Client: The target is a nucleotidyltransferase domain-containing protein from Moraxella: MTNNLSNNIPITLIIYQVCQDKGVKPLHAIESGSRAWGFASPDSDYDVRLIYRHEPDWYLRLYAGKDTFEFIENDLFNVPFDIGGWDVRKALQLLHKSNAVIFEWFNSPIMYHSDNQFLQAIQAVQNEFFDPKAIFYHYQGMAKNASGELELDKPIKLKNGFICFERC

The starting nanobody is: QVQLVESGGGLVQAGGSLRLSCAASGYTSSIKILGWYRQAPGKERELVAGILRLSDITYYADSVKGRFTISRDNAKNTVYLQMNSLKPEDTAVYYCAAAILGGGGKTYWGQGTQVTVSS

Folding the sequences together gives this model.
């Protein structure tokens, strides 16, 4: 029972419509929720994560504009539907800093859209910016916050090469 | 409320062409996305093609790309599917669908039109 994630409306077309309404272009869009990790049921939420770009003149502005957006529908597929978007300059800055979240977005098994030239460029440089120490601290911090405190003598679970707290 | 009525289905020989129409009525100004789906006997309903109502951005399933063309005439509140080079595998009931985004979202479906492609 794998899935029929786009039986009602292609999520790709929804992404294009939302980007058109925001005056941006989609570069890379993936599923980040339970559907991406094999835990999905027909009732599972959609958690779409998107990298988008503005027209070049936007980046030449004296003052930077907003570099994120969110689009939420609660009943479009009879389950919650969420698009969280990051501007491409923000995404590249986070990649340069080895942000764990942006690596998750580039490695999702479910891709709704990707610009071929953009994806090839990211794949060519992705390993140059991977810093295991920074990734480790990100997931260690998440585990500490979820538990409410750090206990030095408690074992920390390790899953898929990263520390994972029990709510995974 | 939105009502969708498909027409243009029928029997056609392999290699032939058909043009499906879907007339929308009711509260059509809120429609953002229009599409065509199909369901063959014993199979699940699948997306065939989609189009944004207010732009020329389209989507096609790999199985129909290059053979089918989706289009719309907003003055008539109508979406079309031009089906060329038809194959027996295209035999199905074809459904029109419309999606409204915002306010929680909603998808509307037509009743379907039969397309049968004979060898």
């Amino acid at each position: 029972m794998t899935n029929n994630l786009s039986n009602n409306i292609p999520i790709t077309l929804i992404i294009y419509q939302v980007c058109q309404d925001k005056g941006v272009k989609p570069l890379h869009a993936i599923e980040s929720g339970s559907r991406a990790w094999g835990f999905a049921s027909p009732d599972s939420d959609y958690d779409v994560r998107l990298i988008y770009r503005h027209e070049p003149d936007w980046y030449l502005r004296l003052y930077a504009g907003k570099d994120t957006f969110e689009f939420i529908e609660n009943d479009l597929f009879n389950v919650p539907f969420d698009i969280g978007g990051w501007d491409v300059r923000k995404a590249l800055q986070l990649l340069h800093k080895s942000n764990a979240v942006i690596f998750e977005w580039f490695n999702s098994p479910i891709m709704y859209h990707s610009d071929n030239q953009f994806l090839q460029a990211i794949q060519a440089v992705q390993n140059e910016f991977f810093d295991p120490k920074a990734i480790f601290y990100h997931y260690q911090g998440m585990a500490k916050n979820a538990s409410g405190e750090l206990e030095l003598d408690k074992p920390i679970k390790l899953k898929n090469g990263f520390i994972c707290f029990e709510r995974c | 409320q939105v009502q969708l009525v498909e027409s243009g289905g029928g029997l056609v020989q392999a290699g032939g062409s058909l043009r499906l129409s879907c007339a929308a009525s009711g509260y059509t100004s809120s429609i953002k996305i229009l599409g065509w789906y199909r369901q063959a006997p014993g199979k699940e309903r699948e997306l065939v093609a989609g189009i944004l109502r207010l732009s020329d951005i389209t989507y096609y399933a790999d199985s129909v790309k290059g053979r089918f063309t989706i289009s719309r005439d907003n003055a008539k509140n109508t979406v079309y599917l031009q089906m060329n080079s038809l194959k027996p595998e295209d035999t199905a009931v074809y459904y029109c669908a419309a999606a409204i985004l915002g306010g929680g979202g909603k998808t509307y479906w037509g009743q379907g039109t039969q397309v049968t492609v004979s060898s």

Consultant: Every structure and binding outcome here comes from a computed prediction, not a measurement.

Client: The first round is K32R, numbering sequentially along each chain. The binder's Lys32, in CDR1, rests against the target's Gln17. Any binding penalty?

Consultant: Yes, a large predicted penalty. Arginine keeps the positive charge on a bulkier tip, but the variant has no reliable placement on the target, so contacts cannot tell us why. We keep the starting design as the parent sequence.

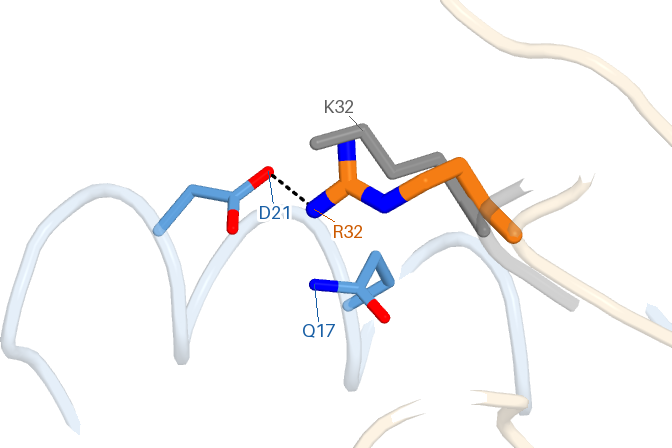
K32R near the target's Gln17 and Asp21, with the old side chain gray, the new one orange and target residues blue. Dashes in these pictures mark polar contacts in a single prediction; the text counts only contacts that most of the models share.

Client: Leu54, in the binder's CDR2, only grazes the target's Gln20. Tell me whether L54N affects binding.

Consultant: It seems to: predicted binding improves, and L54N enters the parent sequence. Asn54 also just grazes Gln20, so no new contact explains the gain. A polar amide may suit this peripheral spot better than a greasy leucine.

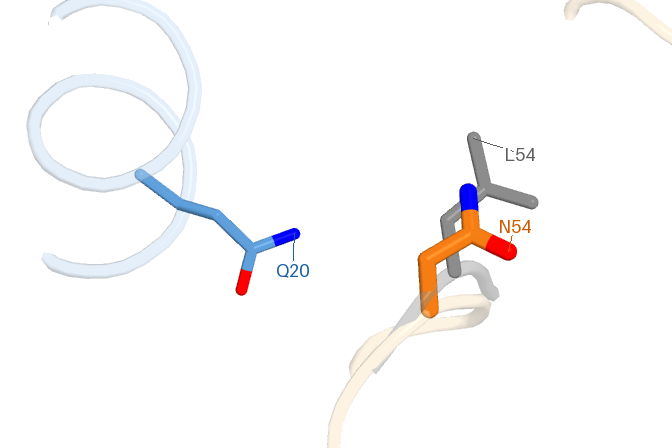
L54N beside the target's Gln20.

Client: Ile33, in CDR1, lies against the target's Ile9, Leu13 and Ile14. Would I33M likely compromise the binder's hold?

Consultant: Yes, the predicted hold is far weaker, so isoleucine stays. No trustworthy arrangement emerges. Both residues are hydrophobic, so I suspect shape matters: compact, branched isoleucine may fit this patch better than long, flexible methionine.

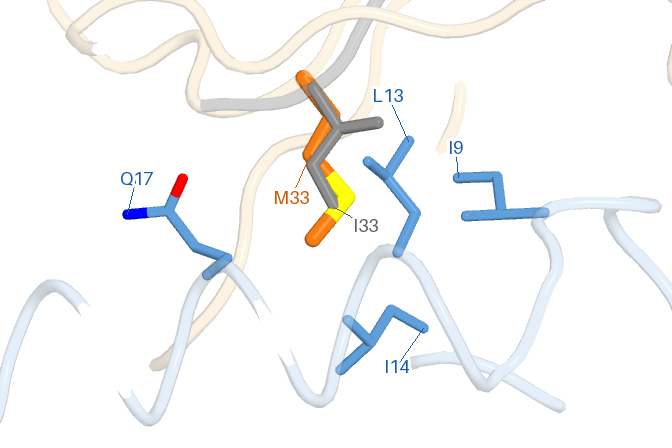
I33M with the target's Ile9, Leu13, Ile14 and Gln17.

Client: Gly50, in CDR2, makes only faint contact with the target's Leu13. Any penalty from G50W?

Consultant: Yes, a heavy one in the prediction, and glycine stays. The variant finds no convincing position on the target. There is probably no room for tryptophan's rings where the binder closes against Leu13.

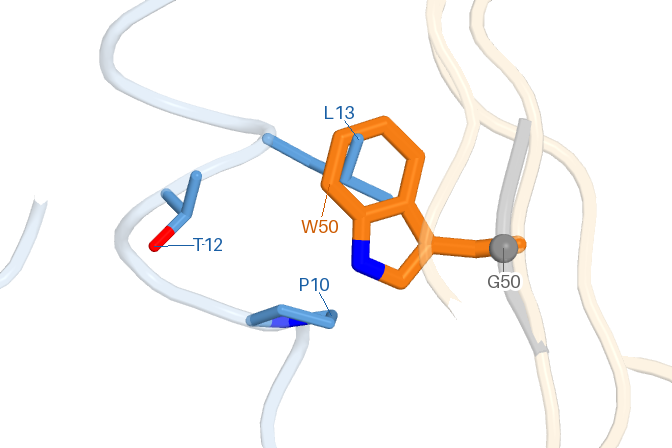
G50W laid onto the earlier design's pose, with the target's Pro10, Thr12 and Leu13.

Client: In CDR3, the backbone of Gly105 hydrogen-bonds to the target's Glu73. Does G105Y affect binding?

Consultant: It seems to: modelled binding weakens, so we keep glycine. Tyr105 reaches the target's Ile14, Phe71 and Leu76, but the hydrogen bond goes. The binder's Leu52 also loses its packing on Leu13, and its Leu101 on Leu76. The ring apparently gains its contacts at the expense of the surrounding fit.

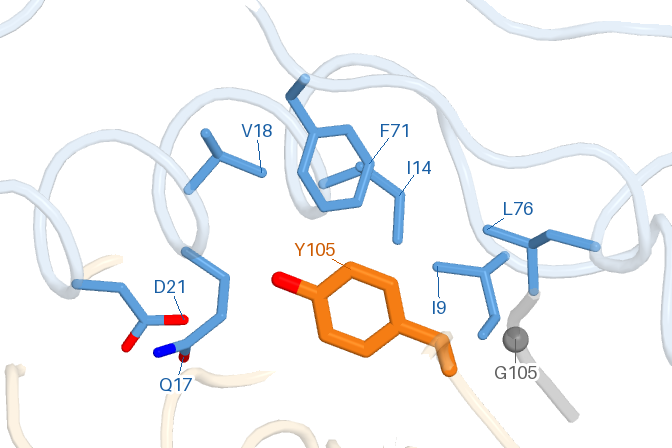
G105Y among target residues including Ile14, Phe71 and Leu76.

Client: Ile57, in CDR2, sits against the target's Tyr16. Would I57L likely loosen the hold?

Consultant: Yes, the predicted hold is much looser, and Ile57 remains. Leucine still meets Tyr16, but the parent sequence's salt bridge from binder Lys32 to target Asp21 disappears. Moving the side chain's branch point may alter how the binder seats, though the contacts hardly account for so large a drop.

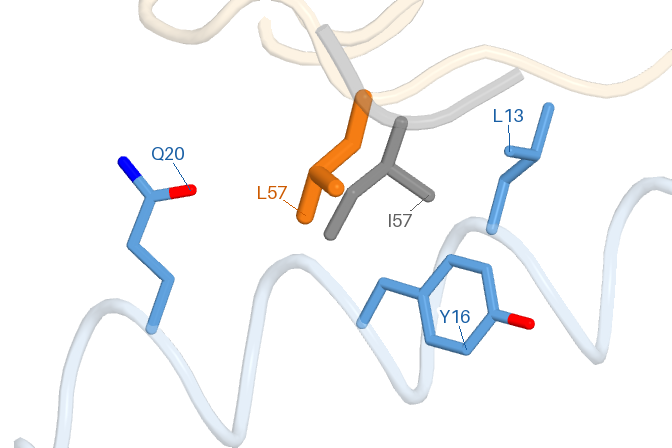
I57L with the target's Leu13, Tyr16 and Gln20.

Client: This round pairs K106V with T107M in CDR3. Lys106 brushes the target's Leu76, and Thr107 brushes Ile9 and Leu76. Any penalty?

Consultant: None; it's a predicted bonus, and both substitutions carry forward. Met107 settles against Ile9, Val106 skims the target's Phe77, and the binder's Gly104 gains a backbone-to-backbone hydrogen bond with Phe77. In exchange, binder Ile33 eases off Ile14, Leu101 eases off Leu76, and Gly102 loses its backbone bond to Glu73. Nonpolar side chains plausibly suit this greasy surface, but neither substitution can take the credit alone.

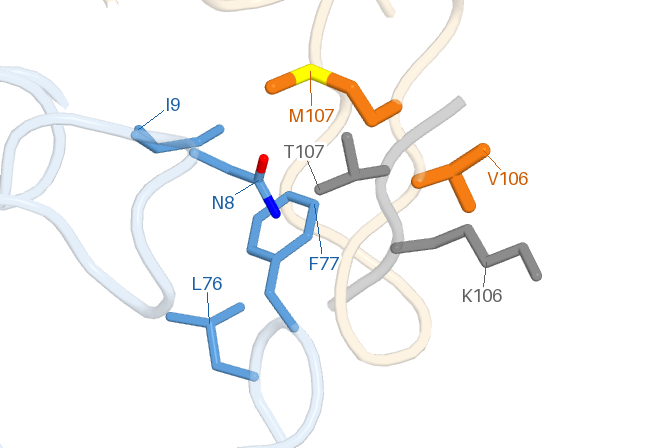
K106V and T107M with the target's Asn8, Ile9, Leu76 and Phe77.

Client: Tyr59, in CDR2, presses on the target's Pro10 and Leu13. Tell me whether Y59N affects binding.

Consultant: It seems to: computed binding improves, so Y59N joins the parent sequence. Asn59 nestles against the target's Thr12, Leu13 and Tyr16. Elsewhere on the binder, Ile33 regains Ile14, and framework residues engage: Glu44 hydrogen-bonds to the target's Asn7, and Trp109 meets its Asn8. The binder's Leu47 gives up Pro10, and Met107 gives up Ile9. A smaller side chain may let the binder settle differently against the helix.

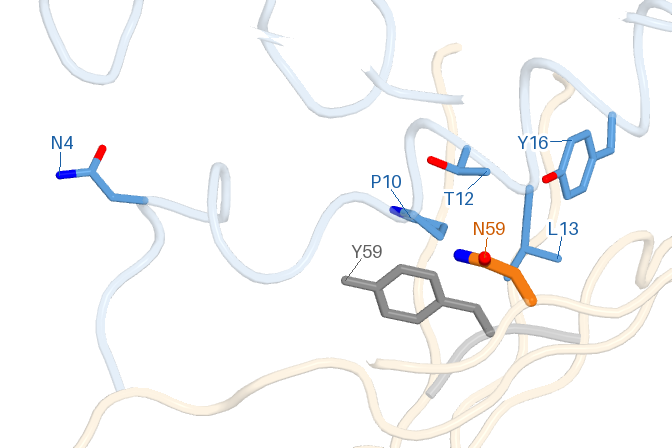
Y59N with target residues including Pro10, Thr12, Leu13 and Tyr16.

Client: Ser55, in CDR2, hydrogen-bonds to the target's Gln20. Would S55A likely compromise the hold?

Consultant: Unlikely; the predicted hold stays about the same, and we keep serine. Alanine lacks the hydroxyl and only skims Gln20. That bond probably adds little, perhaps because water can satisfy the same groups.

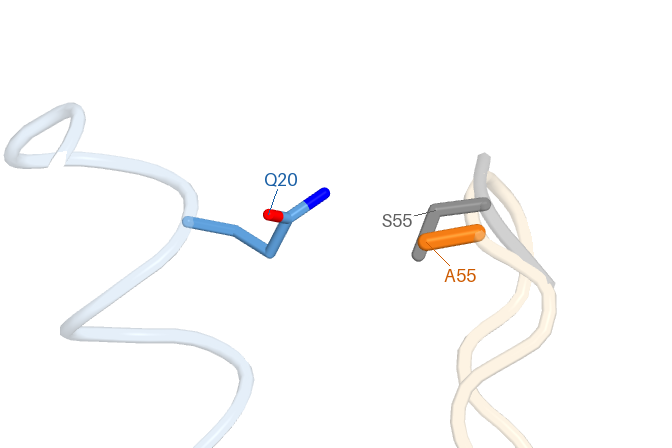
S55A beside the target's Gln20.

Client: Next come N54Q and G104V together. The binder's Asn54 grazes the target's Gln20, while Gly104 has its backbone bond with Phe77. Any penalty?

Consultant: Yes, a predicted penalty, and neither is kept. Gln54 still grazes Gln20, while Val104 loses the backbone bond and only brushes the target's Glu73 and Asp75. The binder shifts: its Leu47 recovers Pro10, but Asn59 leaves Thr12, Leu101 leaves Phe77 and Trp109 leaves Asn8. Valine may forbid a loop shape that glycine allows, although this round cannot separate the substitutions.

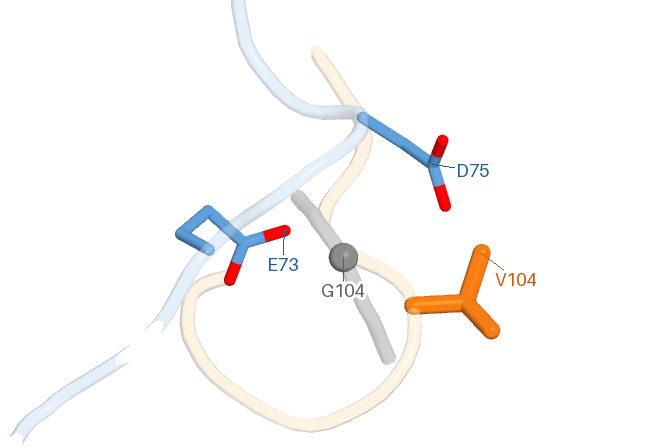
G104V with the target's Glu73 and Asp75, the old binder laid onto the new pose.

Client: Ile51, in CDR2, has only marginal contact with the target's Leu13. Does I51V affect binding?

Consultant: It doesn't appear to in the prediction, so isoleucine stays. Valine is similarly branched and nonpolar, and just as marginal against Leu13. The hydrogen bond from binder Glu44 to target Asn7 vanishes, which suggests it is dispensable.

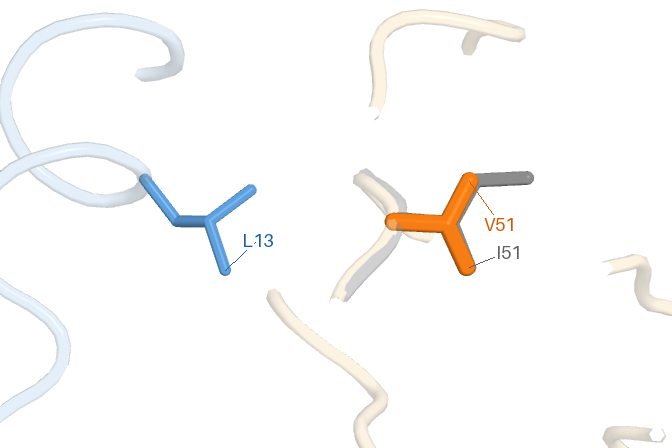
I51V near the target's Leu13.

Client: Now K32R returns, alongside I51E. The binder's Lys32 rests on the target's Gln17, and Ile51 skims Leu13. Would the pair likely compromise the hold?

Consultant: Yes, the modelled hold weakens, and the parent sequence stands. Arg32 keeps Gln17 and forms a salt bridge with the target's Asp21, while Glu51 still only skims Leu13. A charge at the normally inward-facing position 51 could be costly, but arginine also fared badly alone in an earlier parent sequence, so the blame is unclear. A new salt bridge does not guarantee a gain.

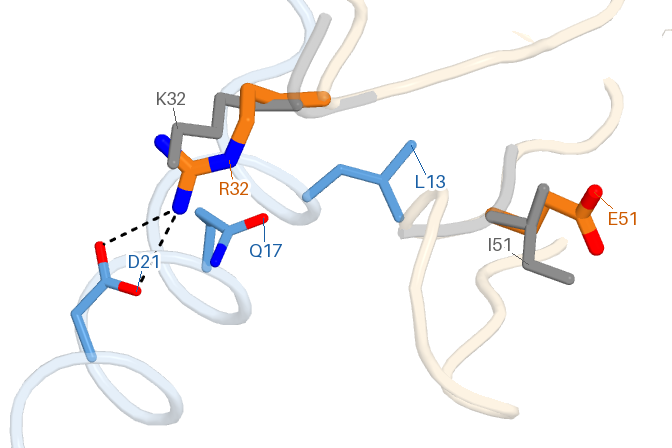
K32R and I51E with the target's Leu13, Gln17 and Asp21.

Client: Staying with the binder's Lys32, which leans on the target's Gln17, any penalty from K32W?

Consultant: Yes, a large computed penalty, so lysine remains. The binder docks differently, with Trp32 against the target's Phe103, Glu104, Asn107, Ile135 and Tyr139. Taken with the arginine results, this suggests the original site prefers lysine's slender chain to bulkier groups.

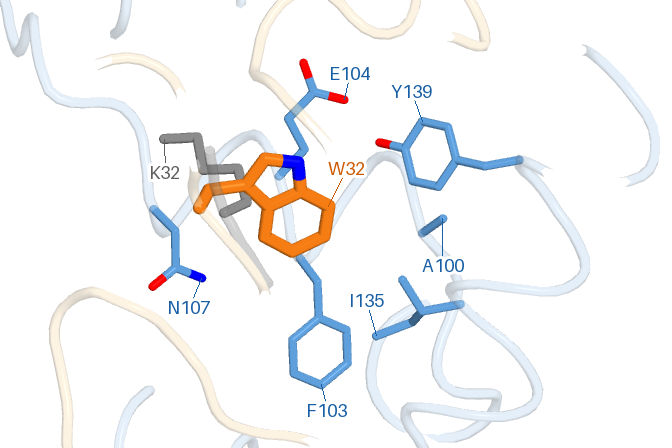
K32W with target residues including Phe103, Ile135 and Tyr139, the old binder laid onto the new pose.

Client: Val106, in CDR3, lightly brushes the target's Phe77. Tell me whether V106M affects binding.

Consultant: It doesn't appear to; predicted binding is about level, and valine stays. Methionine is longer yet only brushes Phe77 too, so its extra reach probably finds little to hold.

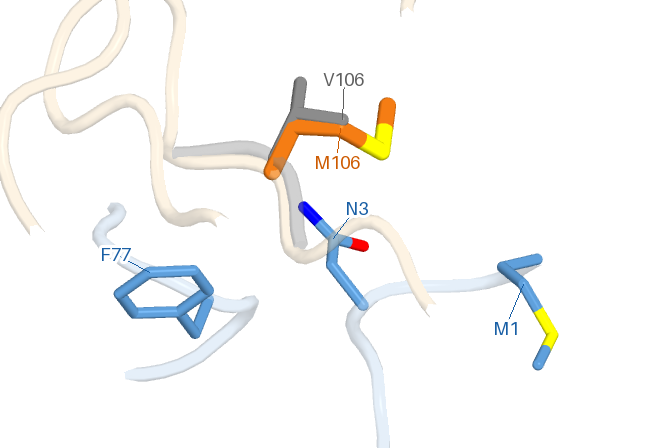
V106M with the target's Met1, Asn3 and Phe77.

Client: Thr58, in CDR2, is at the fringe of the target's Leu13 and Tyr16. Would T58Q likely compromise the hold?

Consultant: Unlikely; the computed hold is about the same, and we keep threonine. Gln58 stays at that same fringe. The side chain probably faces solvent, where either polar residue is comfortable.

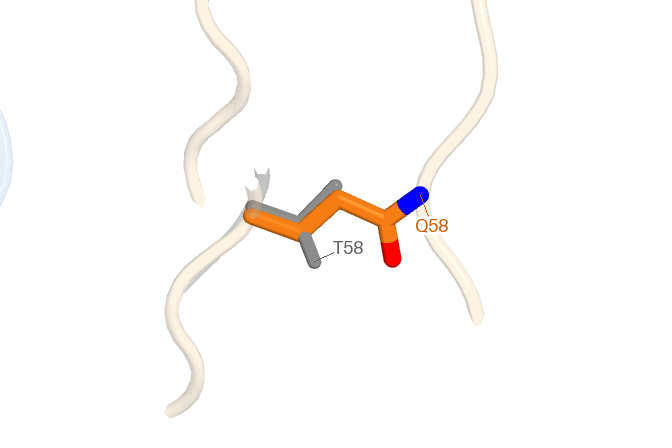
T58Q, with no target residue close enough to be drawn.

Client: Back to the binder's Val106 and its faint contact with the target's Phe77. Any penalty from V106Y?

Consultant: None predicted, and no bonus either, so valine stays. Tyrosine merely grazes the target's Asn3 and Phe77. As with methionine, the added bulk seems to lie outside the close-fitting part of the interface.

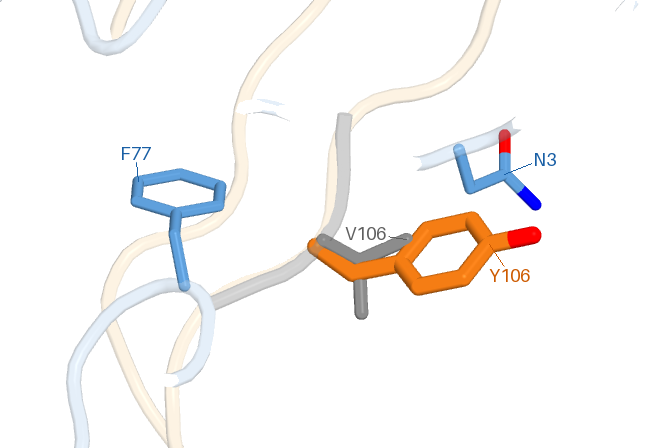
V106Y with the target's Asn3 and Phe77.

Client: Which design comes out best overall?

Consultant: The one carrying L54N, Y59N, K106V and T107M. It is predicted to bind far better than the start, with a confidently modelled interface. Its sequence is: QVQLVESGGGLVQAGGSLRLSCAASGYTSSIKILGWYRQAPGKERELVAGILRNSDITNYADSVKGRFTISRDNAKNTVYLQMNSLKPEDTAVYYCAAAILGGGGVMYWGQGTQVTVSS

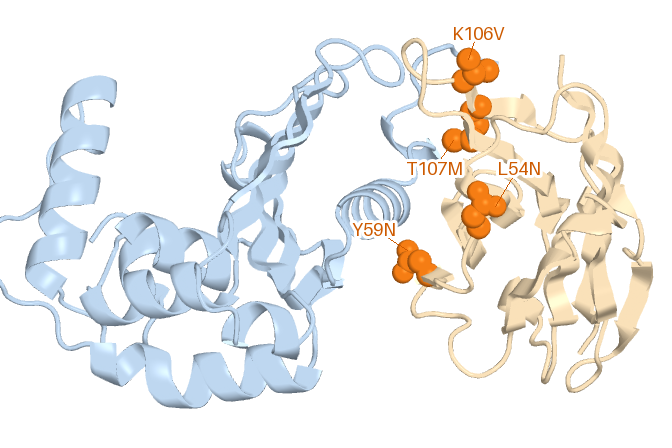
The whole final complex, with the target pale blue, the binder pale orange and the side chains that differ from the start as orange spheres.

Client: So what does this target want from a binder?

Consultant: The predictions favor a close fit along the target's helix from Thr12 to Gln20. On the binder, that means branched, nonpolar Ile33 against Leu13 and Ile14, Ile57 against Tyr16, and Leu52 stretching from Leu13 to Gln20. They favor slender lysine at 32 against Gln17, glycine over tryptophan at 50, and small, polar asparagine at 54 and 59.

In CDR3, they favor nonpolar side chains, with Leu101 on the target's Ile14, Gln17 and Phe77, and Met107 on Pro10 and Phe77. Glycine seems preferable at 105, and probably at 104, whose backbone bonds to Phe77. The framework's Tyr37 and Trp109 hold the target's Asn8. Binder positions 55, 58 and 106 tolerate the substitutions tried, as does 51 with valine.

The predictions argue against extra bulk at 32, 50 or 105, and possibly against charge at 51. Above all, avoid assuming that a conservative swap is safe at the center of this interface: even similar residues at 32, 33 and 57 bring large predicted losses.